# Reshaping a nanobody against a ribonuclease P protein

Our target is the protein component of ribonuclease P from Neisseria meningitidis: MDYRFGRQYRLLKTDDFSSVFAFRNRRSRDLLQVSRSNGNGLDHPRIGLVVGKKTAKRANERNYMKRVIRDWFRLNKNRLPPQDFVVRVRRKFDRATAKQARAELAQLMFGNPATGCRKQA

Our starting binder is this nanobody: DVQLQESGGGLVQAGGSLRLSCAASGSVSSFNVMGWWRQAPGKEREFVARINKGGNTELADSVKGRFTISIDSAENTLALQMNRLKPEDTAVYYCFASDSRLYWGQGTQVTVSS

Predicted starting complex, target first:
């Protein structure tokens, strides 16, 4: 199994983020929100992260949250469909609440999208 | 416009086998990846297996050694051979295929009784 997390798994360009948001397929929980595309033309998923200063003022706090999400993705990407995912942090989480964040990731990333997932667009 | 149709589901005793098939309206050779996901009652949809255009396969840890995924280009189908079935394999199984878009089948029920 390849659990590495290279550039091929990352959304890097602004247009990639915009393309995901254009699908309007967004689900939220307490800490996290996940938007996803309908396919991506690849044989693997990609992920982009959004952690703003409004959510956490300190860079080390933002970097911690990014690392938690990236580590989760690295370990679980082989179980995700070939879609582009954008994970936005809605509320700051830290070491005490990281278990909740990982639970929300599983629910949002593995969960059934709205009925649009079963329709051909 | 791609359509996917699963078949081969049913009721089977624990320890038994089933073979699922997925017929595609488009050429199976044109997809970057095809595979199977499943959803048990009250649970999130979860990955089962995939096969990419180069023939490389990936299976979920829970099914490794028991399930095999393959493509039959002559019949234009994707197959999932499921051996040594367990009650926890009970779920609706969905075929998927991806090119620039992601396509899902309607699902076929697999029920494993103890």
């Amino acid at each position: 199994m390849d659990y590495r997390f290279g550039r091929q798994y990352r959304l890097l360009k602004t247009d990639d983020f915009s393309s995901v948001f254009a699908f309007r397929n967004r689900r939220s929980r307490d800490l996290l929100q996940v938007s996803r595309s309908n396919g991506n033309g690849l044989d693997h998923p990609r992920i982009g992260l959004v952690v703003g200063k409004k959510t956490a003022k300190r860079a080390n706090e933002r970097n911690y949250m990014k690392r938690v999400i990236r580590d989760w993705f690295r370990l679980n990407k082989n179980r995700l469909p070939p879609q582009d995912f954008v994970v936005r942090v809605r509320r700051k989480f830290d070491r005490a609440t990281a278990k909740q964040a990982r639970a929300e990731l599983a629910q949002l990333m593995f969960g059934n999208p709205a009925t649009g997932c079963r329709k051909q667009a | 416009d791609v359509q996917l149709q699963e078949s081969g589901g049913g009721l089977v005793q624990a320890g038994g086998s089933l073979r699922l098939s997925c017929a595609a309206s488009g050429s199976v050779s044109s997809f970057n990846v095809m595979g199977w996901w499943r959803q048990a009652p009250g649970k999130e949809r979860e990955f089962v297996a995939r096969i990419n255009k180069g023939g490389n396969t990936e299976l979920a840890d829970s099914v490794k050694g028991r399930f095999t995924i393959s493509i039959d280009s002559a019949e234009n189908t994707l197959a999932l051979q499921m051996n040594r079935l367990k009650p926890e394999d009970t779920a609706v199984y969905y075929c998927f295929a991806s090119d620039s878009r992601l396509y899902w089948g309607q699902g076929t029920q697999v029920t494993v009784s103890s």

Numbering runs sequentially along each chain, without an antibody scheme. The site spans the target's N38–D43 loop, its K77–Q83 stretch running from helix into strand, and F110–P113. Initially, the binder's N32 and D99 hydrogen-bond to the backbone of target G41, while its L102 rests on P82 and Q83. The binder's framework covers R79–P81 and reaches F110 and N112.

Nothing here is measured: the structures are predicted, and every effect on binding is a computational judgment of the modelled interface. We compare each design with the best so far, the reference, which stays in place unless a design beats it. Swaps are always in the binder.

## R to N at position 50

The calculation disfavors this swap. In CDR2, R50 only grazes target D43 and N78, and the new design has no reliable pose. Perhaps a long, positive side chain suits the neighborhood of acidic D43.

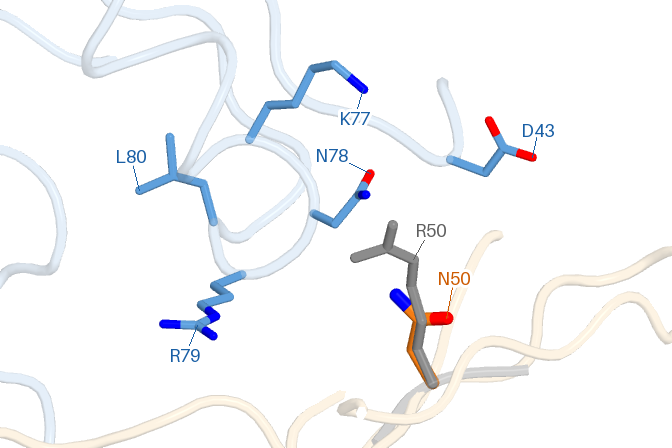
R to N at position 50 near target D43, N78 and R79, with the old side chain gray, the new one orange and target residues blue. Here and below, any dashes link polar atoms that lie close in one sampled model; a bond that most other predictions lack is treated as absent in the text.

## N to S at position 32, L to K at position 102

This pair is strongly disfavored. In the reference, CDR1's N32 bonds to target G41 and CDR3's L102 lies against P82 and Q83. The design cannot be placed with confidence, and either swap could be responsible.

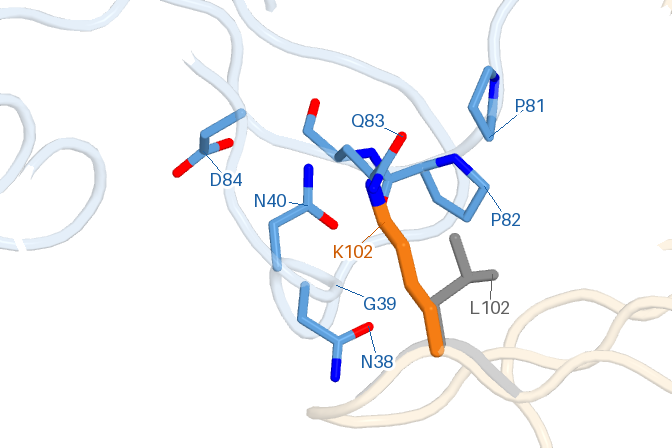
L to K at position 102, overlaid on the reference pose, near target N38, P82 and Q83.

## D to Y at position 99, R to D at position 101, L to F at position 102

The calculation goes against this CDR3 design. D99 bonds to target G41, R101 skims N38 and G39, and L102 covers P82 and Q83. Two aromatic rings and a charge reversal arrive together, leaving an uncertain pose and no single culprit.

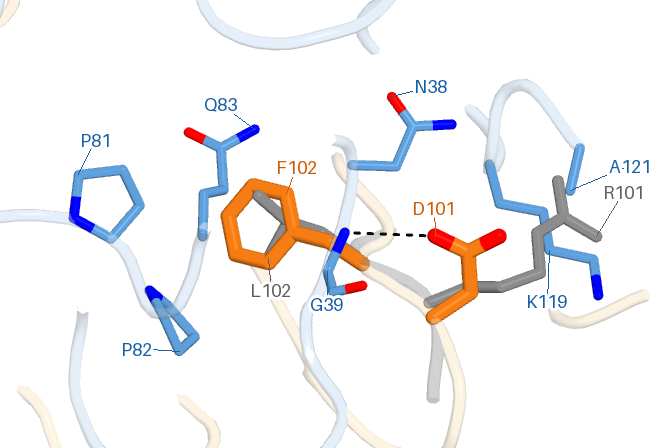
L to F at position 102 and R to D at position 101, near target N38, G39, P82 and Q83.

## D to S at position 99, S to N at position 100, Y to E at position 103

Here the calculation is essentially indifferent. S99 keeps the bond to target G41, which runs backbone to backbone and needs no particular side-chain group. Position 100 remains marginal, and neither residue at 103 makes steady contact.

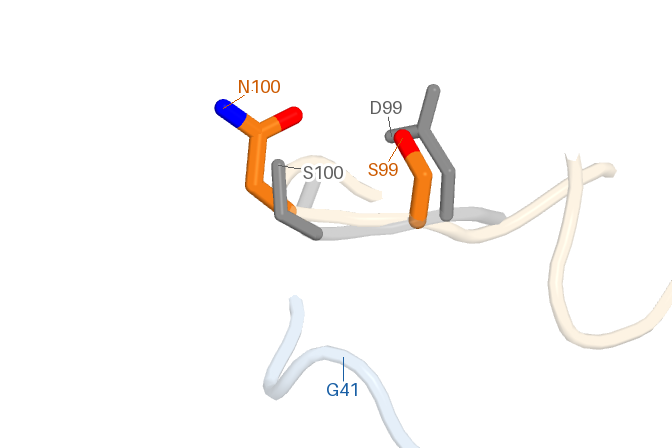
S to N at position 100 and D to S at position 99, near target G41.

## S to A at position 98

Removing this hydroxyl is disfavored. CDR3's S98 only brushes target L42 and P82, yet the alanine design lacks a dependable pose. The hydroxyl may help shape the binder's loop.

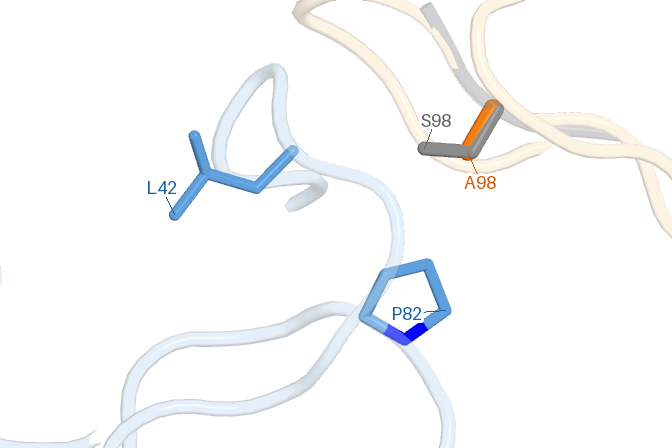
S to A at position 98, near target L42 and P82.

## N to Y at position 32, N to R at position 52, L to P at position 102

The calculation strongly disfavors this combination and finds no convincing pose. The swaps replace the binder's partner for target G41, a light touch on D43 and the packing on P82 and Q83. Added bulk or proline's constrained backbone could each interfere.

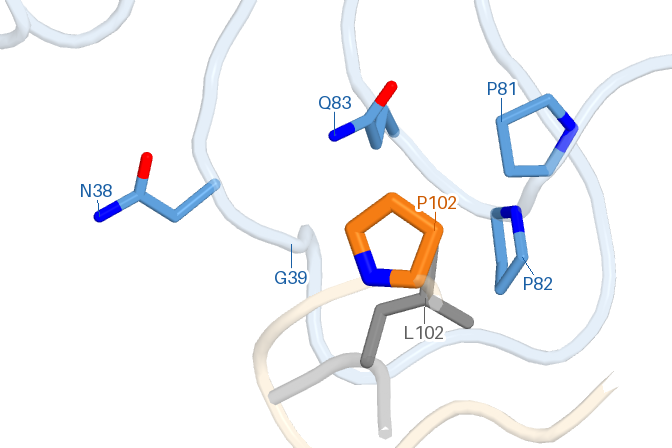
L to P at position 102, near target N38, P82 and Q83.

## R to Q at position 50, L to M at position 59, Y to H at position 103

This design is disfavored, and its placement is unclear. R50 lies near target D43 and N78, L59 just reaches M1, and Y103 has no steady partner. Again position 50 loses its charge, though the other swaps may contribute.

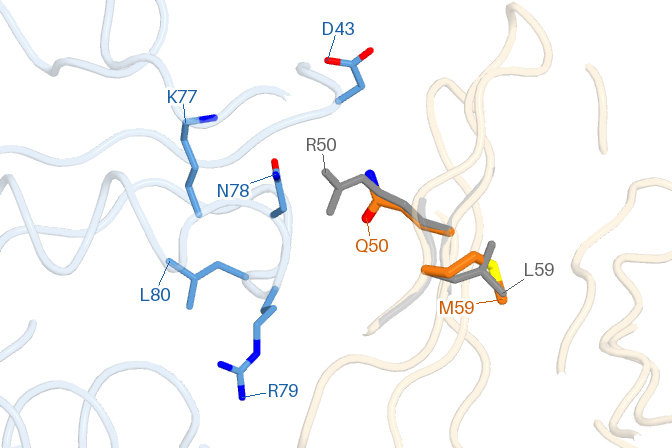
R to Q at position 50 and L to M at position 59, overlaid on the reference pose, near target D43, N78 and R79.

## E to L at position 58, D to N at position 99

The calculation favors this pair, giving us a new reference. In CDR2, L58 packs against target M1 and N78, which glutamate hardly reached. N99 retains the G41 bond, and the binder's L102 gains a backbone bond to N38, while its E44 leaves F110. Better packing or the removal of negative charges may help, but we cannot divide the credit.

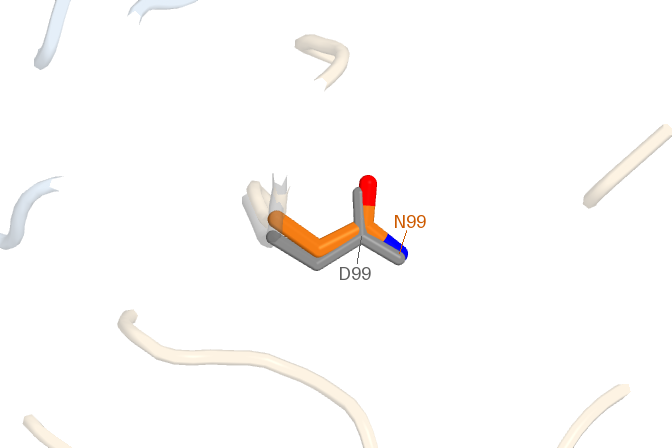
D to N at position 99, with no target residue close enough to be drawn.

## F to N at position 96, N to Y at position 99, S to A at position 100

These swaps are disfavored. N96 loses the ring's packing on target P82, Y99 merely grazes G41, and A100 stays peripheral. The binder's L102 also loses its bond to N38, and its N52 comes off D43. This broad loosening plausibly explains the result.

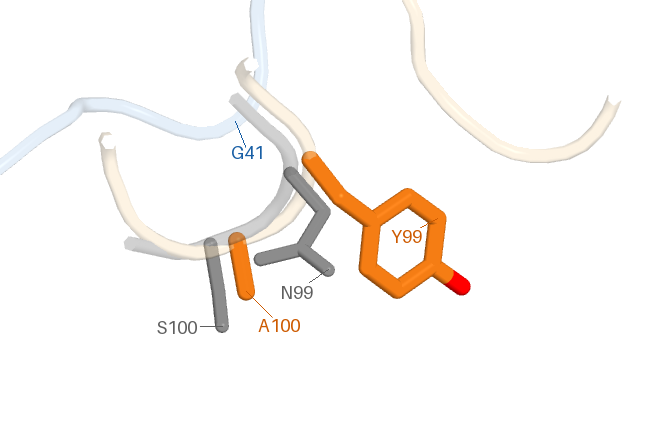
S to A at position 100 and N to Y at position 99, near target G41.

## L to N at position 58, S to D at position 98, Y to Q at position 103

The calculation comes down heavily against this design, with no trustworthy pose. In the reference, L58 packs on target M1 and N78, S98 meets P82, and Y103 skims Q120. Polarity at 58 or a charge beside the target's proline could be costly.

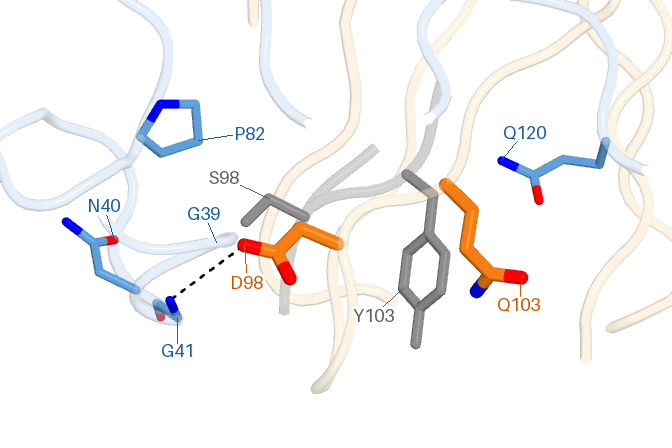
S to D at position 98 and Y to Q at position 103, near target G41, P82 and Q120.

## S to T at position 100

This swap is neither favored nor disfavored. Like serine, threonine only brushes the target's loop around G39–G41, so its extra methyl seems to have little to do.

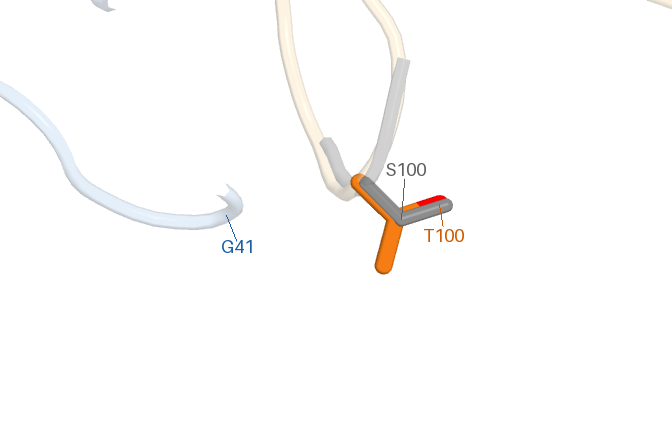
S to T at position 100, near target G41.

## L to N at position 102

The calculation strongly favors this swap, and it becomes the reference. Leucine packed on target P82 and Q83 and bonded to N38 through its backbone. Asparagine keeps a backbone hydrogen bond to N38, packs on N38 and G39, and adds a hydrogen bond to the backbone of P82. Its compact amide appears to bridge two target segments as leucine cannot. Elsewhere, binder Q39 bonds to target N112, and binder F96 extends onto P81.

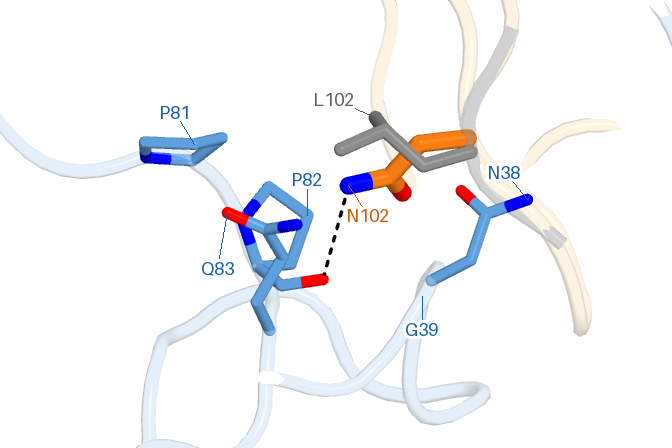
L to N at position 102, near target N38, G39, P82 and Q83.

## L to I at position 58

The calculation sees little difference. Isoleucine gives up the packing on target M1 and only skims N78, but the binder's R50 gains a bond to the backbone of L80, perhaps compensating.

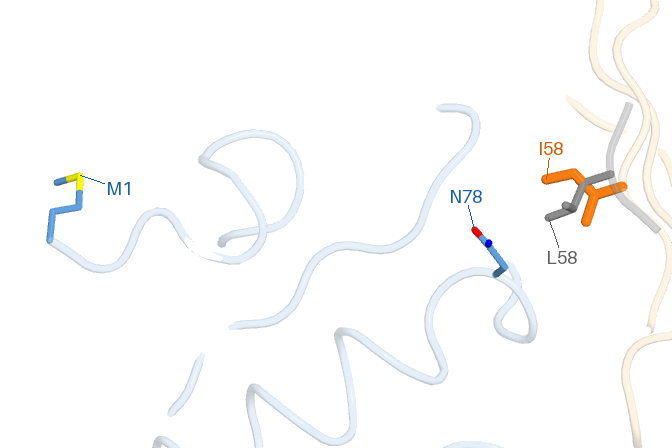
L to I at position 58, near target M1 and N78.

## N to S at position 32

On its own, this swap is strongly disfavored. The shorter serine bonds to the backbone of target L42 instead of G41. Binder N102 loses its N38 bond and G39 packing, and binder Q39 releases N112. Asparagine's reach may keep the wider interface aligned.

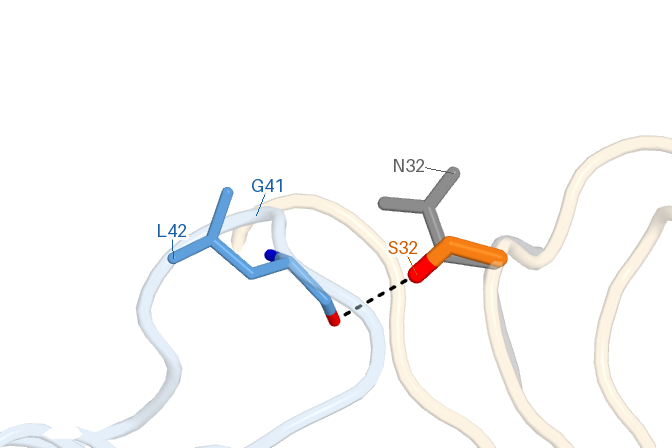
N to S at position 32, near target G41 and L42.

## F to Y at position 96

The calculation strongly disfavors the added hydroxyl. F96 lies against target P81 and P82, whereas the tyrosine design has no reliable pose. This nonpolar patch may offer a hydroxyl neither room nor a partner.

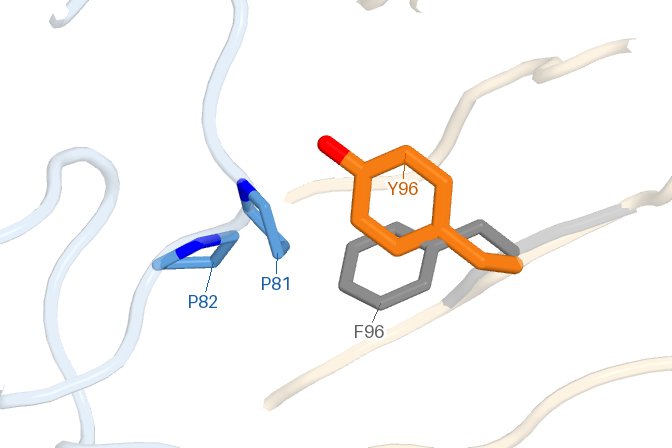
F to Y at position 96, overlaid on the reference pose, near target P81 and P82.

## S to G at position 98

Glycine is disfavored here. Serine's light contact with target L42 and P82 disappears, as does the bond from binder Q39 to target N112. As with alanine, the missing hydroxyl may matter.

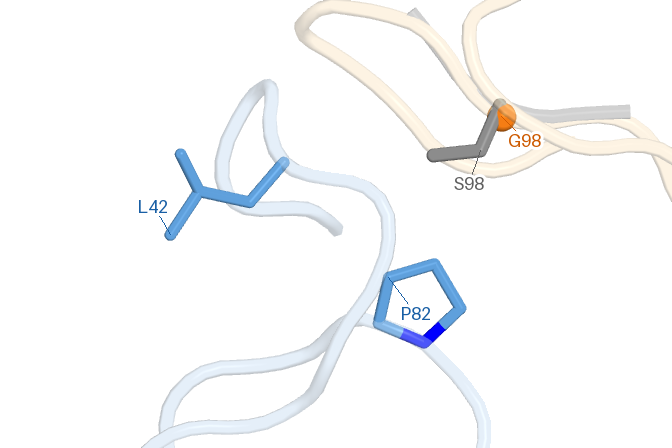
S to G at position 98, near target L42 and P82.

## R to G at position 101

This swap is heavily disfavored and leaves the pose unresolved. R101 hardly touches target N38 and G39, so its contacts do not explain the loss. Glycine might make CDR3 too flexible.

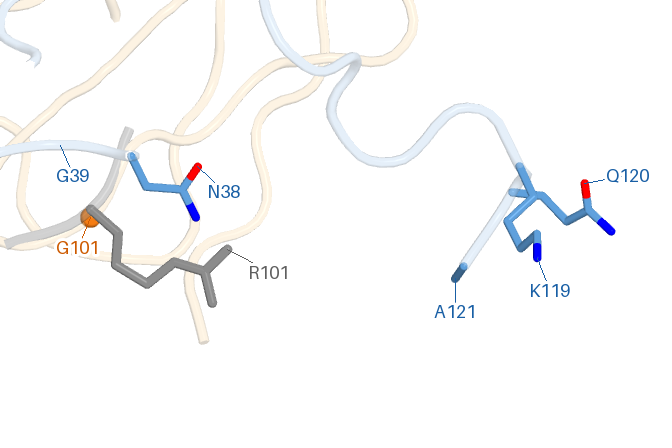
R to G at position 101, near target N38, G39 and Q120.

## N to L at position 52, N to G at position 99

The calculation strongly disfavors this pair, and no clear pose emerges. In the reference, CDR2's N52 hydrogen-bonds to target D43, which a leucine side chain cannot do. Glycine at 99 may also loosen the backbone that meets G41.

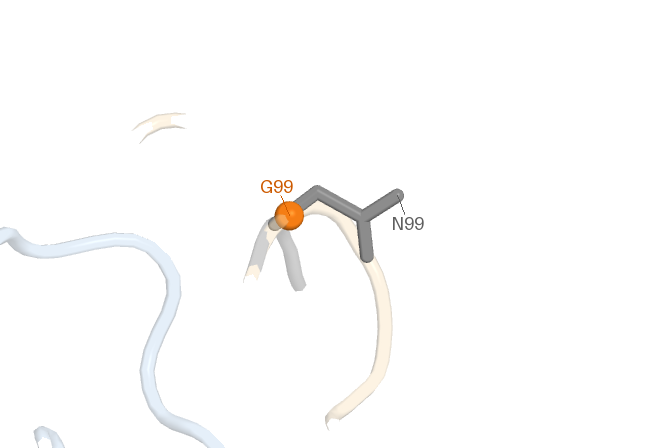
N to G at position 99, overlaid on the reference pose, with no target residue close enough to be drawn.

## R to K at position 50, L to I at position 58, S to V at position 100

This design is favored by the calculation and becomes the reference. K50 keeps the positive charge and arginine's bond to the backbone of target N78, and now packs on that residue. I58 holds N78 but leaves M1, while V100 stays peripheral. Binder N32 gains packing on L42 and D43, and binder S98 on P82, although binder Q39 loses its N112 bond. Isoleucine alone changed little, so the other swaps or the combination probably account for the gain.

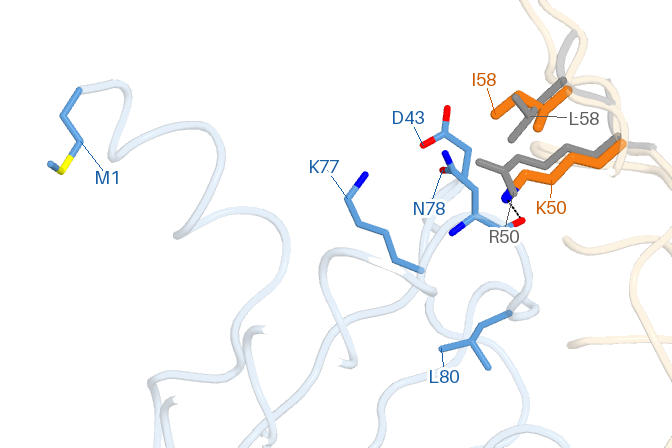
R to K at position 50 and L to I at position 58, near target M1, D43 and N78.

## What this target wants from a binder

That last design is the best overall, strongly favored over the start, with a moderately confident predicted interface. It carries K50, I58, N99, V100 and N102: DVQLQESGGGLVQAGGSLRLSCAASGSVSSFNVMGWWRQAPGKEREFVAKINKGGNTILADSVKGRFTISIDSAENTLALQMNRLKPEDTAVYYCFASNVRNYWGQGTQVTVSS

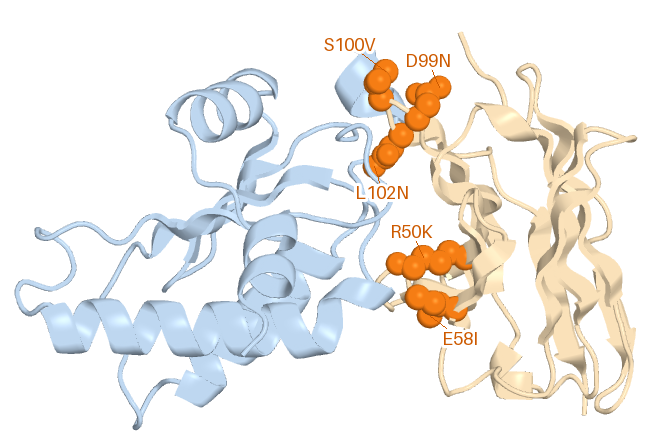
The final complex, with the target pale blue, the binder pale orange and side chains that differ from the start as orange spheres.

The predictions favor a binder that hydrogen-bonds to the target's backbone: asparagine at 32 reaching G41, the backbone at 99 also meeting G41, and asparagine at 102 linking N38 to P82. Against the target's P81 and P82, they favor phenylalanine at 96, with serine at 98 alongside. Near target N78, they lean toward a positive residue at 50 and a branched hydrophobic one at 58. The binder's V33, W37, R45, F47 and W104 supply further packing, though no swap tests them.

Position 100 appears tolerant. The predictions argue against serine at 32, asparagine at 50, tyrosine at 96, alanine or glycine at 98, and glycine at 101, even where the residue being replaced scarcely contacts the target.